User: What surface does this antibody Fv cover on its target, a cupin domain-containing protein from Halomonas?

Target: MKNKILGKINRLDELPVYSPPGHSGTTNRRLVLAEEAEDFEMVHGSIAPGGEAEEHCHPDSYQAIYVLSGLAQVRLNGTDDYCCQAGDTINIPKGVKHFVKSVGETNLEMIIVYSPPISRQGA

Starting design: VH: DVQLVESGGGLVQPGGSRKLSCAASGFDFEDYQMHWVRQAPEKGLEWVAYIGWSNAIKYYADTVKGRFTISRDNPKNTLFLQMTSLRSEDTAMYYCARQRTIAGGLLWFIDVWGAGTTVTVSS VL: DIQLTQSPASLAVSLGQRVTISCRASESLLYLGFNYLQWYQQKPGQPPKLLIYAASNLESGVPARFSGSGSGTDFSLNIHPVEEDDIAMYFCQQSYKAPRTFGGGTKLEIK

Advisor: It covers a proline-containing loop near the N-terminus, a stretch rich in glutamate and histidine, neighboring strands and part of the C-terminal tail. The structures are models, and every statement about binding is a prediction drawn from them, not a measurement. H: and L: mark the binder's heavy and light chains, target residues have no prefix, and numbering is sequential along each chain. Each variant is compared with the parent sequence, the best design so far.

User: What happens with tyrosine in place of H:Leu106 and leucine in place of L:Phe34?

Advisor: Predicted affinity falls sharply. In the parent sequence, H:Leu106 in CDR-H3 rests against Ile118 and Gln121, while L:Phe34 in CDR-L1 grazes Gly122. The variant cannot be placed reliably on the target. Tyrosine may be too bulky beside the tail, but either substitution could be responsible.

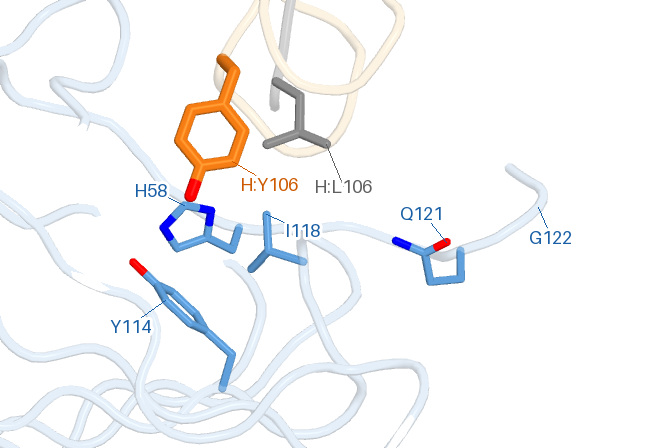
Tyrosine (new side chain, orange) in place of H:Leu106 (old, gray), with target residues including Ile118 and Gln121 in blue. These views use one predicted model apiece and draw its polar contacts as dashes; the text follows the consensus of the predictions, so the two can differ.

User: And tryptophan in place of L:Tyr96, with leucine in place of L:Lys97?

Advisor: That brings a predicted gain, and both CDR-L3 substitutions carry forward. L:Trp96 gives up tyrosine's hydrogen bond to the Ser19 backbone but keeps the packing on Pro20 and Pro21 and the backbone-to-backbone bond with Gly22. Where lysine only brushes Gly22 and His23, L:Leu97 lies against both and against Ser24. Fuller nonpolar coverage of this loop plausibly outweighs the lost bond.

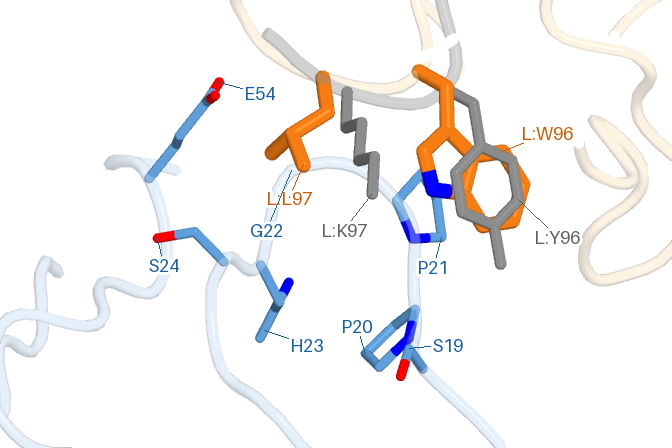
Tryptophan in place of L:Tyr96 and leucine in place of L:Lys97, with Ser19 through Ser24.

User: What about asparagine in place of H:Gly104 and phenylalanine in place of L:Tyr31?

Advisor: Predicted affinity rises, and this becomes the parent sequence. Glycine hardly reaches Cys57 and Pro59. H:Asn104 packs against His58, Asp60 and Gln121, hydrogen-bonds to Ser61 and the Asp60 backbone, and bonds to His58 through its own backbone. L:Phe31 covers Tyr18, Pro20 and Pro21 as tyrosine does, while L:Leu97 loses Ser24. An amide both donates and accepts hydrogen bonds, which probably suits this polar loop, though its contribution is not isolated.

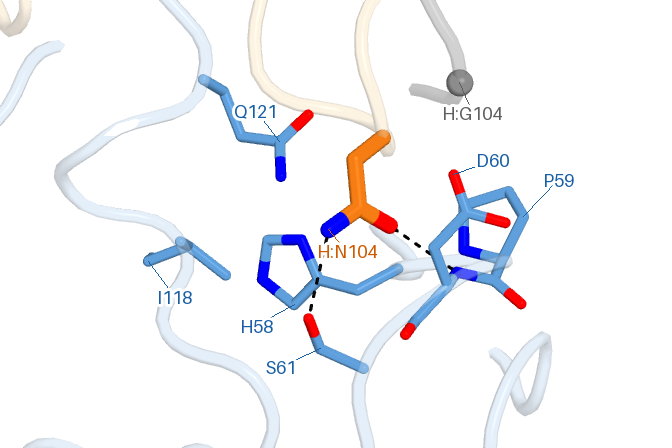
Asparagine in place of H:Gly104, with His58, Asp60, Ser61 and Gln121.

User: How does isoleucine in place of L:Leu32 fare, with tyrosine in place of L:Phe34?

Advisor: Predicted affinity is essentially unchanged, so the parent sequence stays. Isoleucine meets Ser119 just as its isomer leucine does. L:Phe34 now rests on Gln121 in the parent sequence, whereas tyrosine makes no lasting contact, suggesting that this contact matters little.

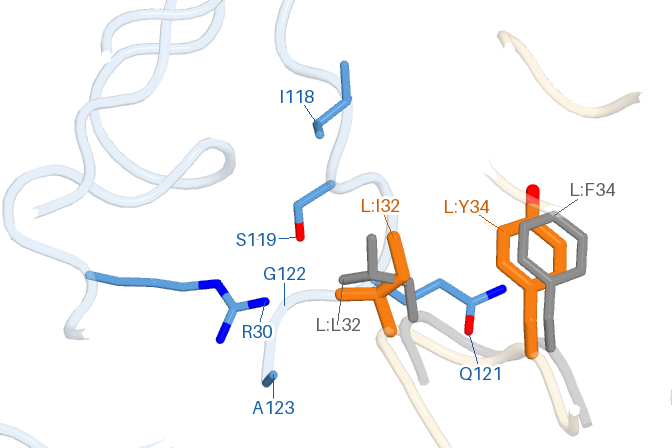
Isoleucine in place of L:Leu32 and tyrosine in place of L:Phe34, with Ile118, Ser119 and Gln121.

User: What about phenylalanine in place of L:Trp96 and glycine in place of L:Arg100?

Advisor: The result is a large predicted loss. Glycine removes L:Arg100's salt bridge to Glu54, and the smaller ring at L:96 keeps Pro21 and Gly22 but loses Pro20. Elsewhere, H:Leu106 leaves Gln121, H:Trp108 leaves Pro21 and L:Leu97 leaves Gly22, although H:Asn104 gains a hydrogen bond to the Ile118 backbone. Lost charge pairing and looser packing may both contribute.

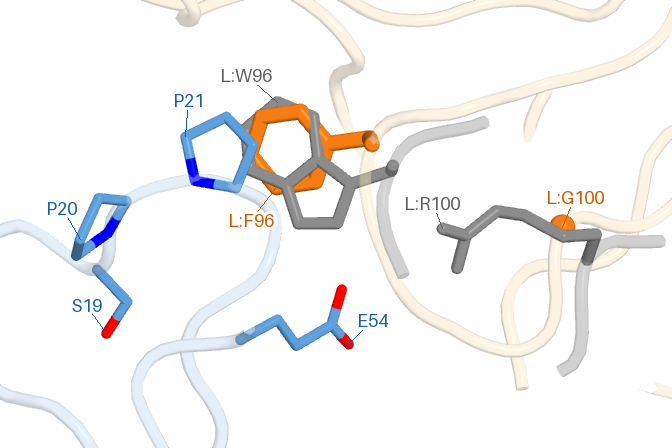
Phenylalanine in place of L:Trp96 and glycine in place of L:Arg100, with Pro20, Pro21 and Glu54.

User: And asparagine in place of H:Ser54, with methionine in place of L:Phe31?

Advisor: This variant is far less likely to bind, by the model, and has no dependable bound arrangement. In the parent sequence, H:Ser54 only skims Arg75 and Gly78, while L:Phe31 covers Tyr18, Pro20 and Pro21. Flexible methionine may be a poor substitute for a flat ring against prolines, but the two effects cannot be separated.

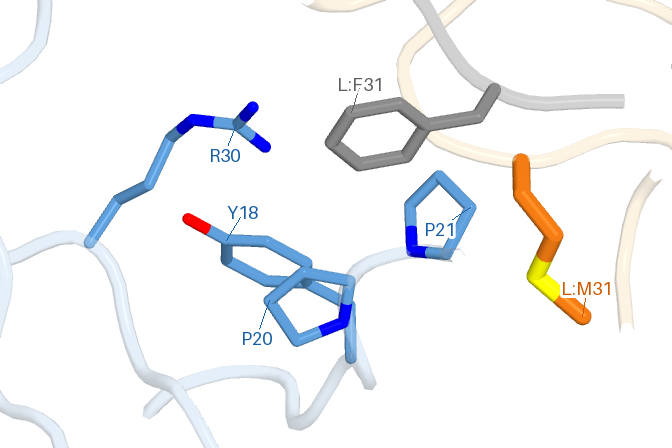
Methionine in place of L:Phe31, with Tyr18, Pro20 and Pro21.

User: What comes of arginine in place of H:Tyr59 and isoleucine in place of L:Phe34?

Advisor: Predicted affinity falls. H:Tyr59 in CDR-H2 hydrogen-bonds to Glu52 and leans on Glu54. Arginine forms a salt bridge with Glu52 but drops that packing, and L:Ile34 loses phenylalanine's contact with Gln121. The new charge pair apparently does not repay what is lost.

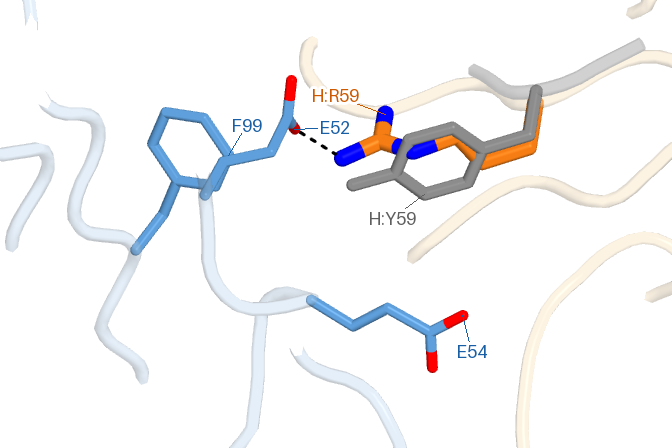
Arginine in place of H:Tyr59, with Glu52, Glu54 and Phe99.

User: How about threonine in place of H:Ile57 and glycine in place of H:Asn104?

Advisor: Predicted affinity falls steeply. H:Ile57 sits against Glu55 and Phe99. Threonine keeps Glu55 and hydrogen-bonds to it and to Arg75, but leaves Phe99. Glycine gives up asparagine's hydrogen bonds to His58, Asp60 and Ser61, merely grazing that loop. These losses seem to outweigh the new bonds and H:Tyr59's added packing on Glu52.

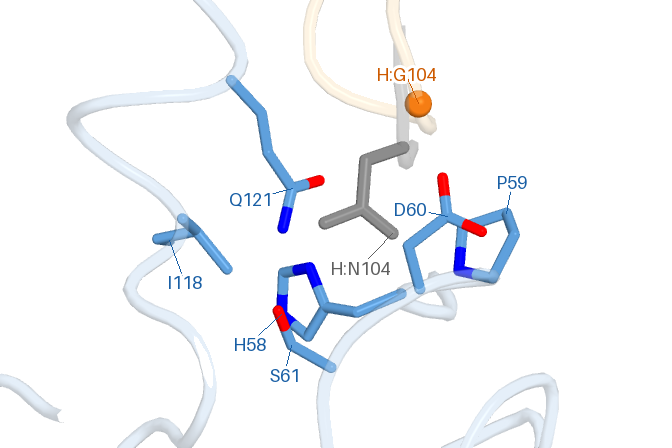
Glycine in place of H:Asn104, with His58, Asp60, Ser61 and Gln121.

User: And aspartate in place of H:Trp53, with isoleucine in place of L:Phe31?

Advisor: The predicted loss is large, and no trustworthy complex emerges. The parent sequence sets H:Trp53 against Glu55, His56 and Lys97, and L:Phe31 against Tyr18 and the prolines. Both aromatic surfaces disappear, and aspartate could be repelled by Glu55, though that remains an inference.

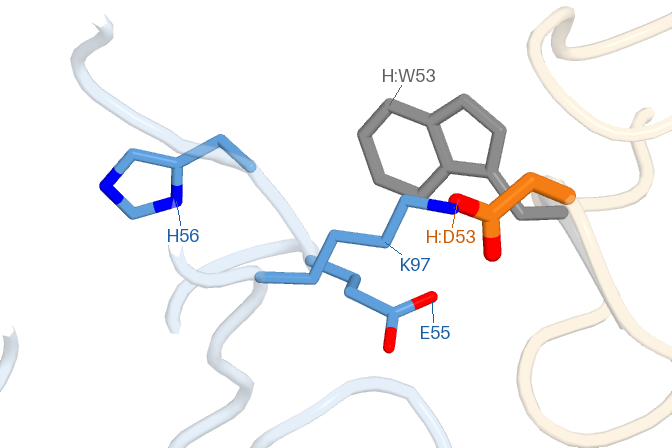
Aspartate in place of H:Trp53, laid onto the parent sequence's pose, with Glu55, His56 and Lys97.

User: What about tyrosine in place of H:Trp53 and asparagine in place of H:Ser54?

Advisor: By the model, this variant is less likely to bind. Tyrosine keeps Glu55 and Lys97 but loses His56, and H:Leu106 leaves Gln121. Yet H:Asn54 turns serine's glancing contact into a hydrogen bond with the Gly78 backbone, and Lys97 gains a salt bridge from H:Asp31 and a hydrogen bond from the H:Glu30 backbone. The contacts do not readily explain the decline.

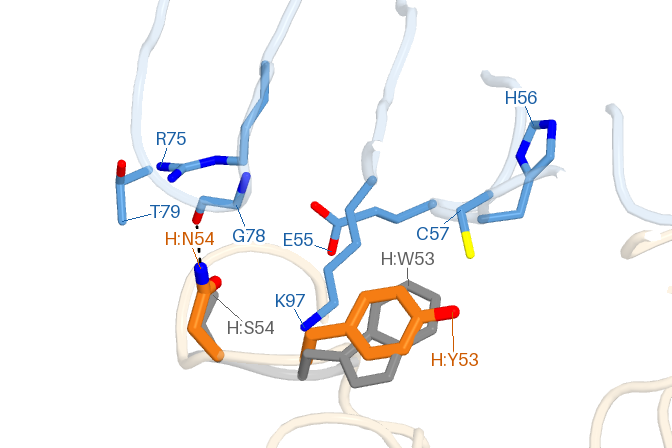
Tyrosine in place of H:Trp53 and asparagine in place of H:Ser54, with Glu55, His56, Gly78 and Lys97.

User: And alanine in place of H:Gly52, with phenylalanine in place of H:Trp53?

Advisor: Predicted affinity rises, and both substitutions join the parent sequence. Alanine's methyl group reaches Glu55, where glycine has no stable contact. Phenylalanine keeps Glu55 and Lys97 while losing His56. In CDR-H1, H:Glu30 and H:Asp31 again engage Lys97, and H:Gln33 hydrogen-bonds to the Glu55 backbone. A smaller ring may let that loop approach, but the tyrosine variant shares the Lys97 contacts, so they alone cannot explain the gain.

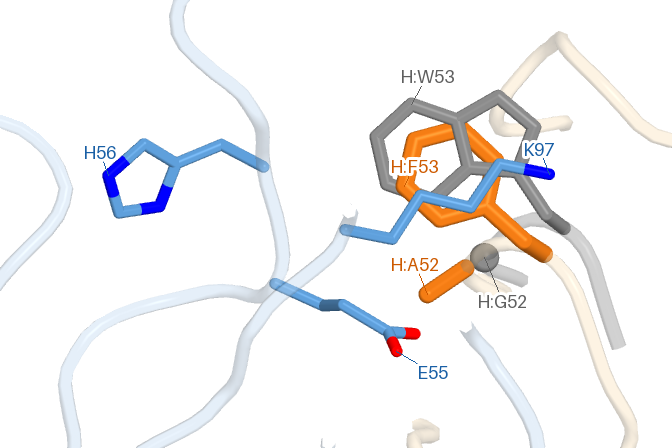
Alanine in place of H:Gly52 and phenylalanine in place of H:Trp53, with Glu55, His56 and Lys97.

User: What happens with arginine in place of both H:Tyr50 and H:Asn104?

Advisor: A large predicted loss follows. H:Tyr50 scarcely meets Glu54 and Glu55, whereas H:Arg50 forms a salt bridge with Glu54. H:Arg104 pairs with Asp60 and packs against Pro59 and Gln121, but asparagine's hydrogen bonds vanish. H:Glu30 also loses Lys97, and H:Trp108 loses a contact with Gly22. Fit appears to matter more than opposite charge on this acidic surface.

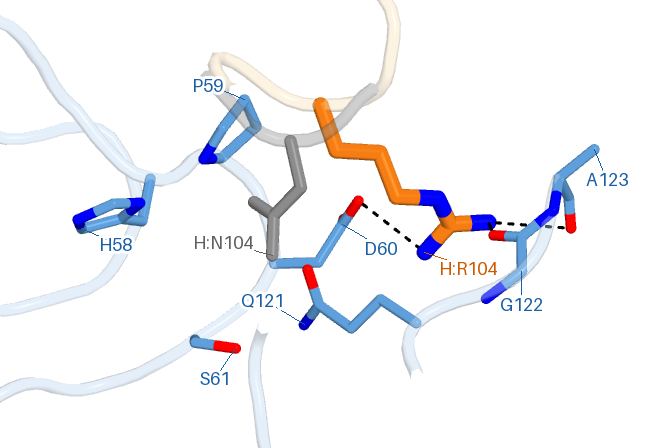
Arginine in place of H:Asn104, with Pro59, Asp60 and Gln121.

User: How does asparagine in place of H:Ile57 fare, with proline in place of H:Ala103?

Advisor: It gives a predicted loss. H:Asn57 retains Glu55 and Phe99 and adds hydrogen bonds to Glu52 and the Glu55 backbone. Proline brushes Gln121, where alanine has no persistent contact. The contacts show no clear cause. Burying an amide beside Phe99 may be costly, or proline may strain CDR-H3.

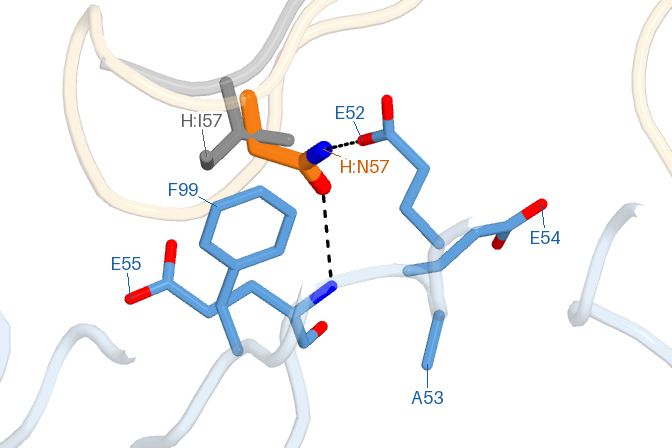
Asparagine in place of H:Ile57, with Glu52, Glu55 and Phe99.

User: What about glycine in place of H:Asn104 and tryptophan in place of L:Phe31?

Advisor: Predicted affinity falls a long way. Tryptophan covers Tyr18, Pro20 and Pro21 as phenylalanine does, while glycine only skims Cys57 through Asp60. The missing asparagine bonds are the likelier cause, in keeping with the earlier return to glycine, although each comes with another substitution.

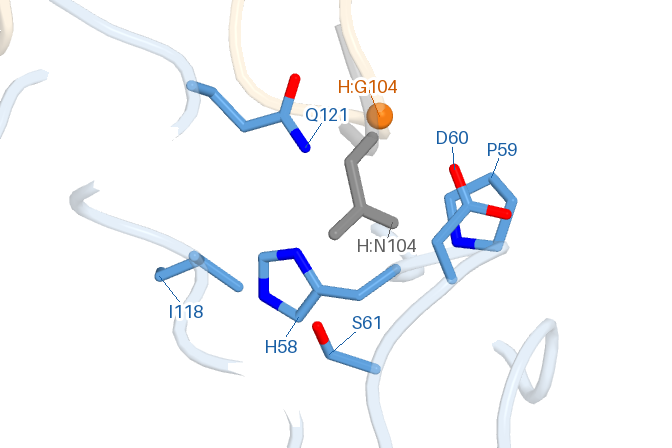
Glycine in place of H:Asn104, with His58, Pro59, Asp60 and Ser61.

User: And histidine in place of H:Phe53, with glutamate in place of H:Ile57?

Advisor: The model makes this variant much less likely to bind and finds no convincing placement. In the parent sequence, both residues press on Glu55, with H:Phe53 also against Lys97 and H:Ile57 against Phe99. Glutamate would bring negative charge to an acidic patch and histidine offers a more polar ring, so either could hurt.

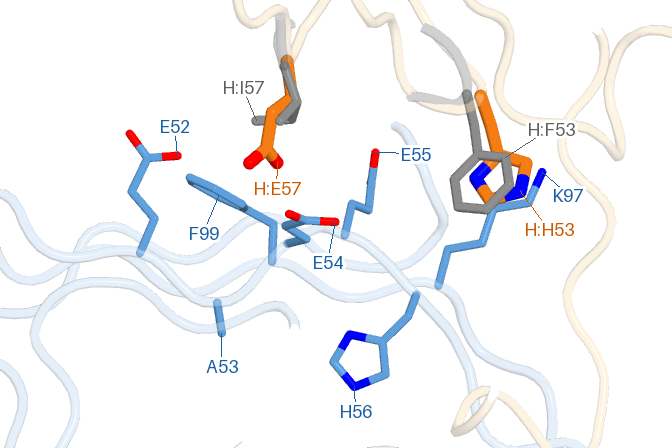
Histidine in place of H:Phe53 and glutamate in place of H:Ile57, laid onto the parent sequence's pose, with Glu55, Lys97 and Phe99.

User: What comes of threonine in place of H:Asn104 and isoleucine in place of L:Trp96?

Advisor: There is a large predicted loss, with no reliable structure to inspect. Threonine may lack the reach for asparagine's bonds around Asp60 and Ser61, and isoleucine cannot offer Pro20 and Pro21 tryptophan's broad face.

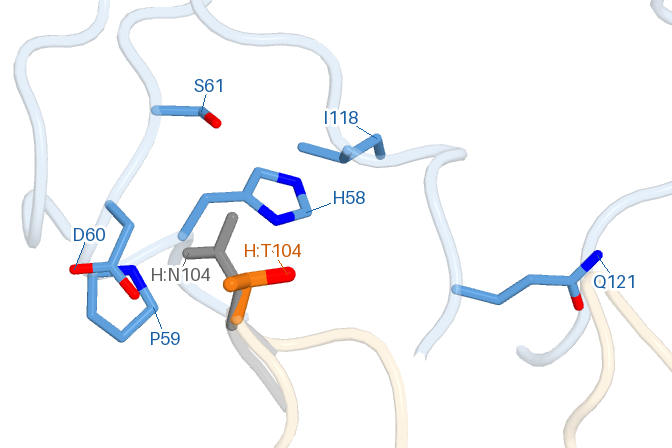
Threonine in place of H:Asn104, with His58, Asp60 and Ser61.

User: And tyrosine in place of L:Phe31, with methionine in place of L:Tyr36?

Advisor: Predicted affinity falls sharply, and the variant's position on the target is uncertain. Both rings in the parent sequence touch Pro21, with L:Phe31 also on Tyr18 and Pro20. Because the starting design accommodates L:Tyr31, suspicion leans toward the loss of the L:Tyr36 ring.

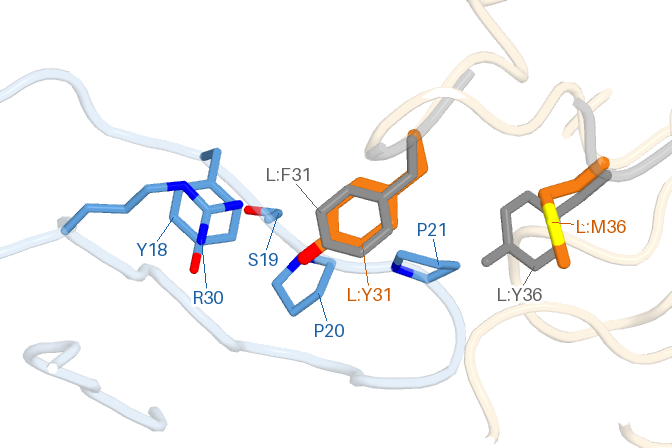
Tyrosine in place of L:Phe31 and methionine in place of L:Tyr36, laid onto the parent sequence's pose, with Tyr18, Pro20 and Pro21.

User: Which design is best overall?

Advisor: The one carrying H:Ala52, H:Phe53, H:Asn104, L:Phe31, L:Trp96 and L:Leu97. It shows a large predicted gain over the start, with a confidently modeled interface.

Final design: VH: DVQLVESGGGLVQPGGSRKLSCAASGFDFEDYQMHWVRQAPEKGLEWVAYIAFSNAIKYYADTVKGRFTISRDNPKNTLFLQMTSLRSEDTAMYYCARQRTIANGLLWFIDVWGAGTTVTVSS VL: DIQLTQSPASLAVSLGQRVTISCRASESLLFLGFNYLQWYQQKPGQPPKLLIYAASNLESGVPARFSGSGSGTDFSLNIHPVEEDDIAMYFCQQSWLAPRTFGGGTKLEIK

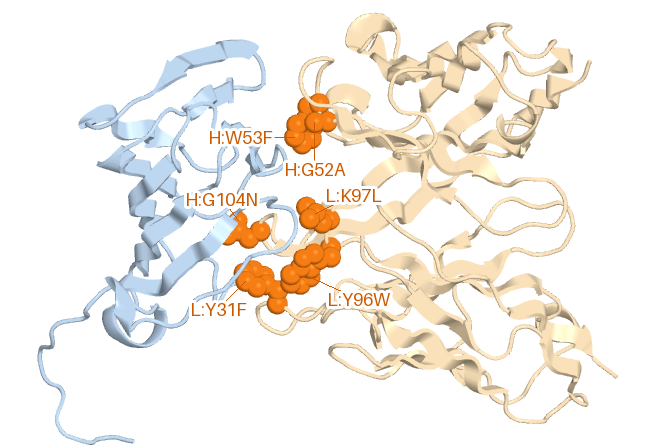
The whole final complex, with the target pale blue, the binder pale orange and side chains that differ from the start as orange spheres.

User: What does this target want from a binder?

Advisor: The predictions favor three features, with the caution that substitutions come in pairs, so individual roles are inferred. Around Pro20 and Pro21, they favor aromatic rings at L:31, L:36 and L:96, accompanied by H:Trp108, with leucine at L:97 over Gly22 and His23. At His58 through Ser61, they favor the compact, hydrogen-bonding amide of H:Asn104. Around Glu55, Lys97 and Phe99, they favor nonpolar packing from H:Ala52, H:Phe53 and H:Ile57, flanked by polar partners: H:Tyr59 for Glu52, L:Arg100 for Glu54 and H:Asp31 for Lys97.

They disfavor variants that strip rings from the prolines, replace H:Asn104, put polar or acidic side chains at H:53 or H:57, or remove L:Arg100. Added arginines also come with predicted losses despite their salt bridges, so the favored designs gain contacts while largely preserving the packing and hydrogen bonds already in place.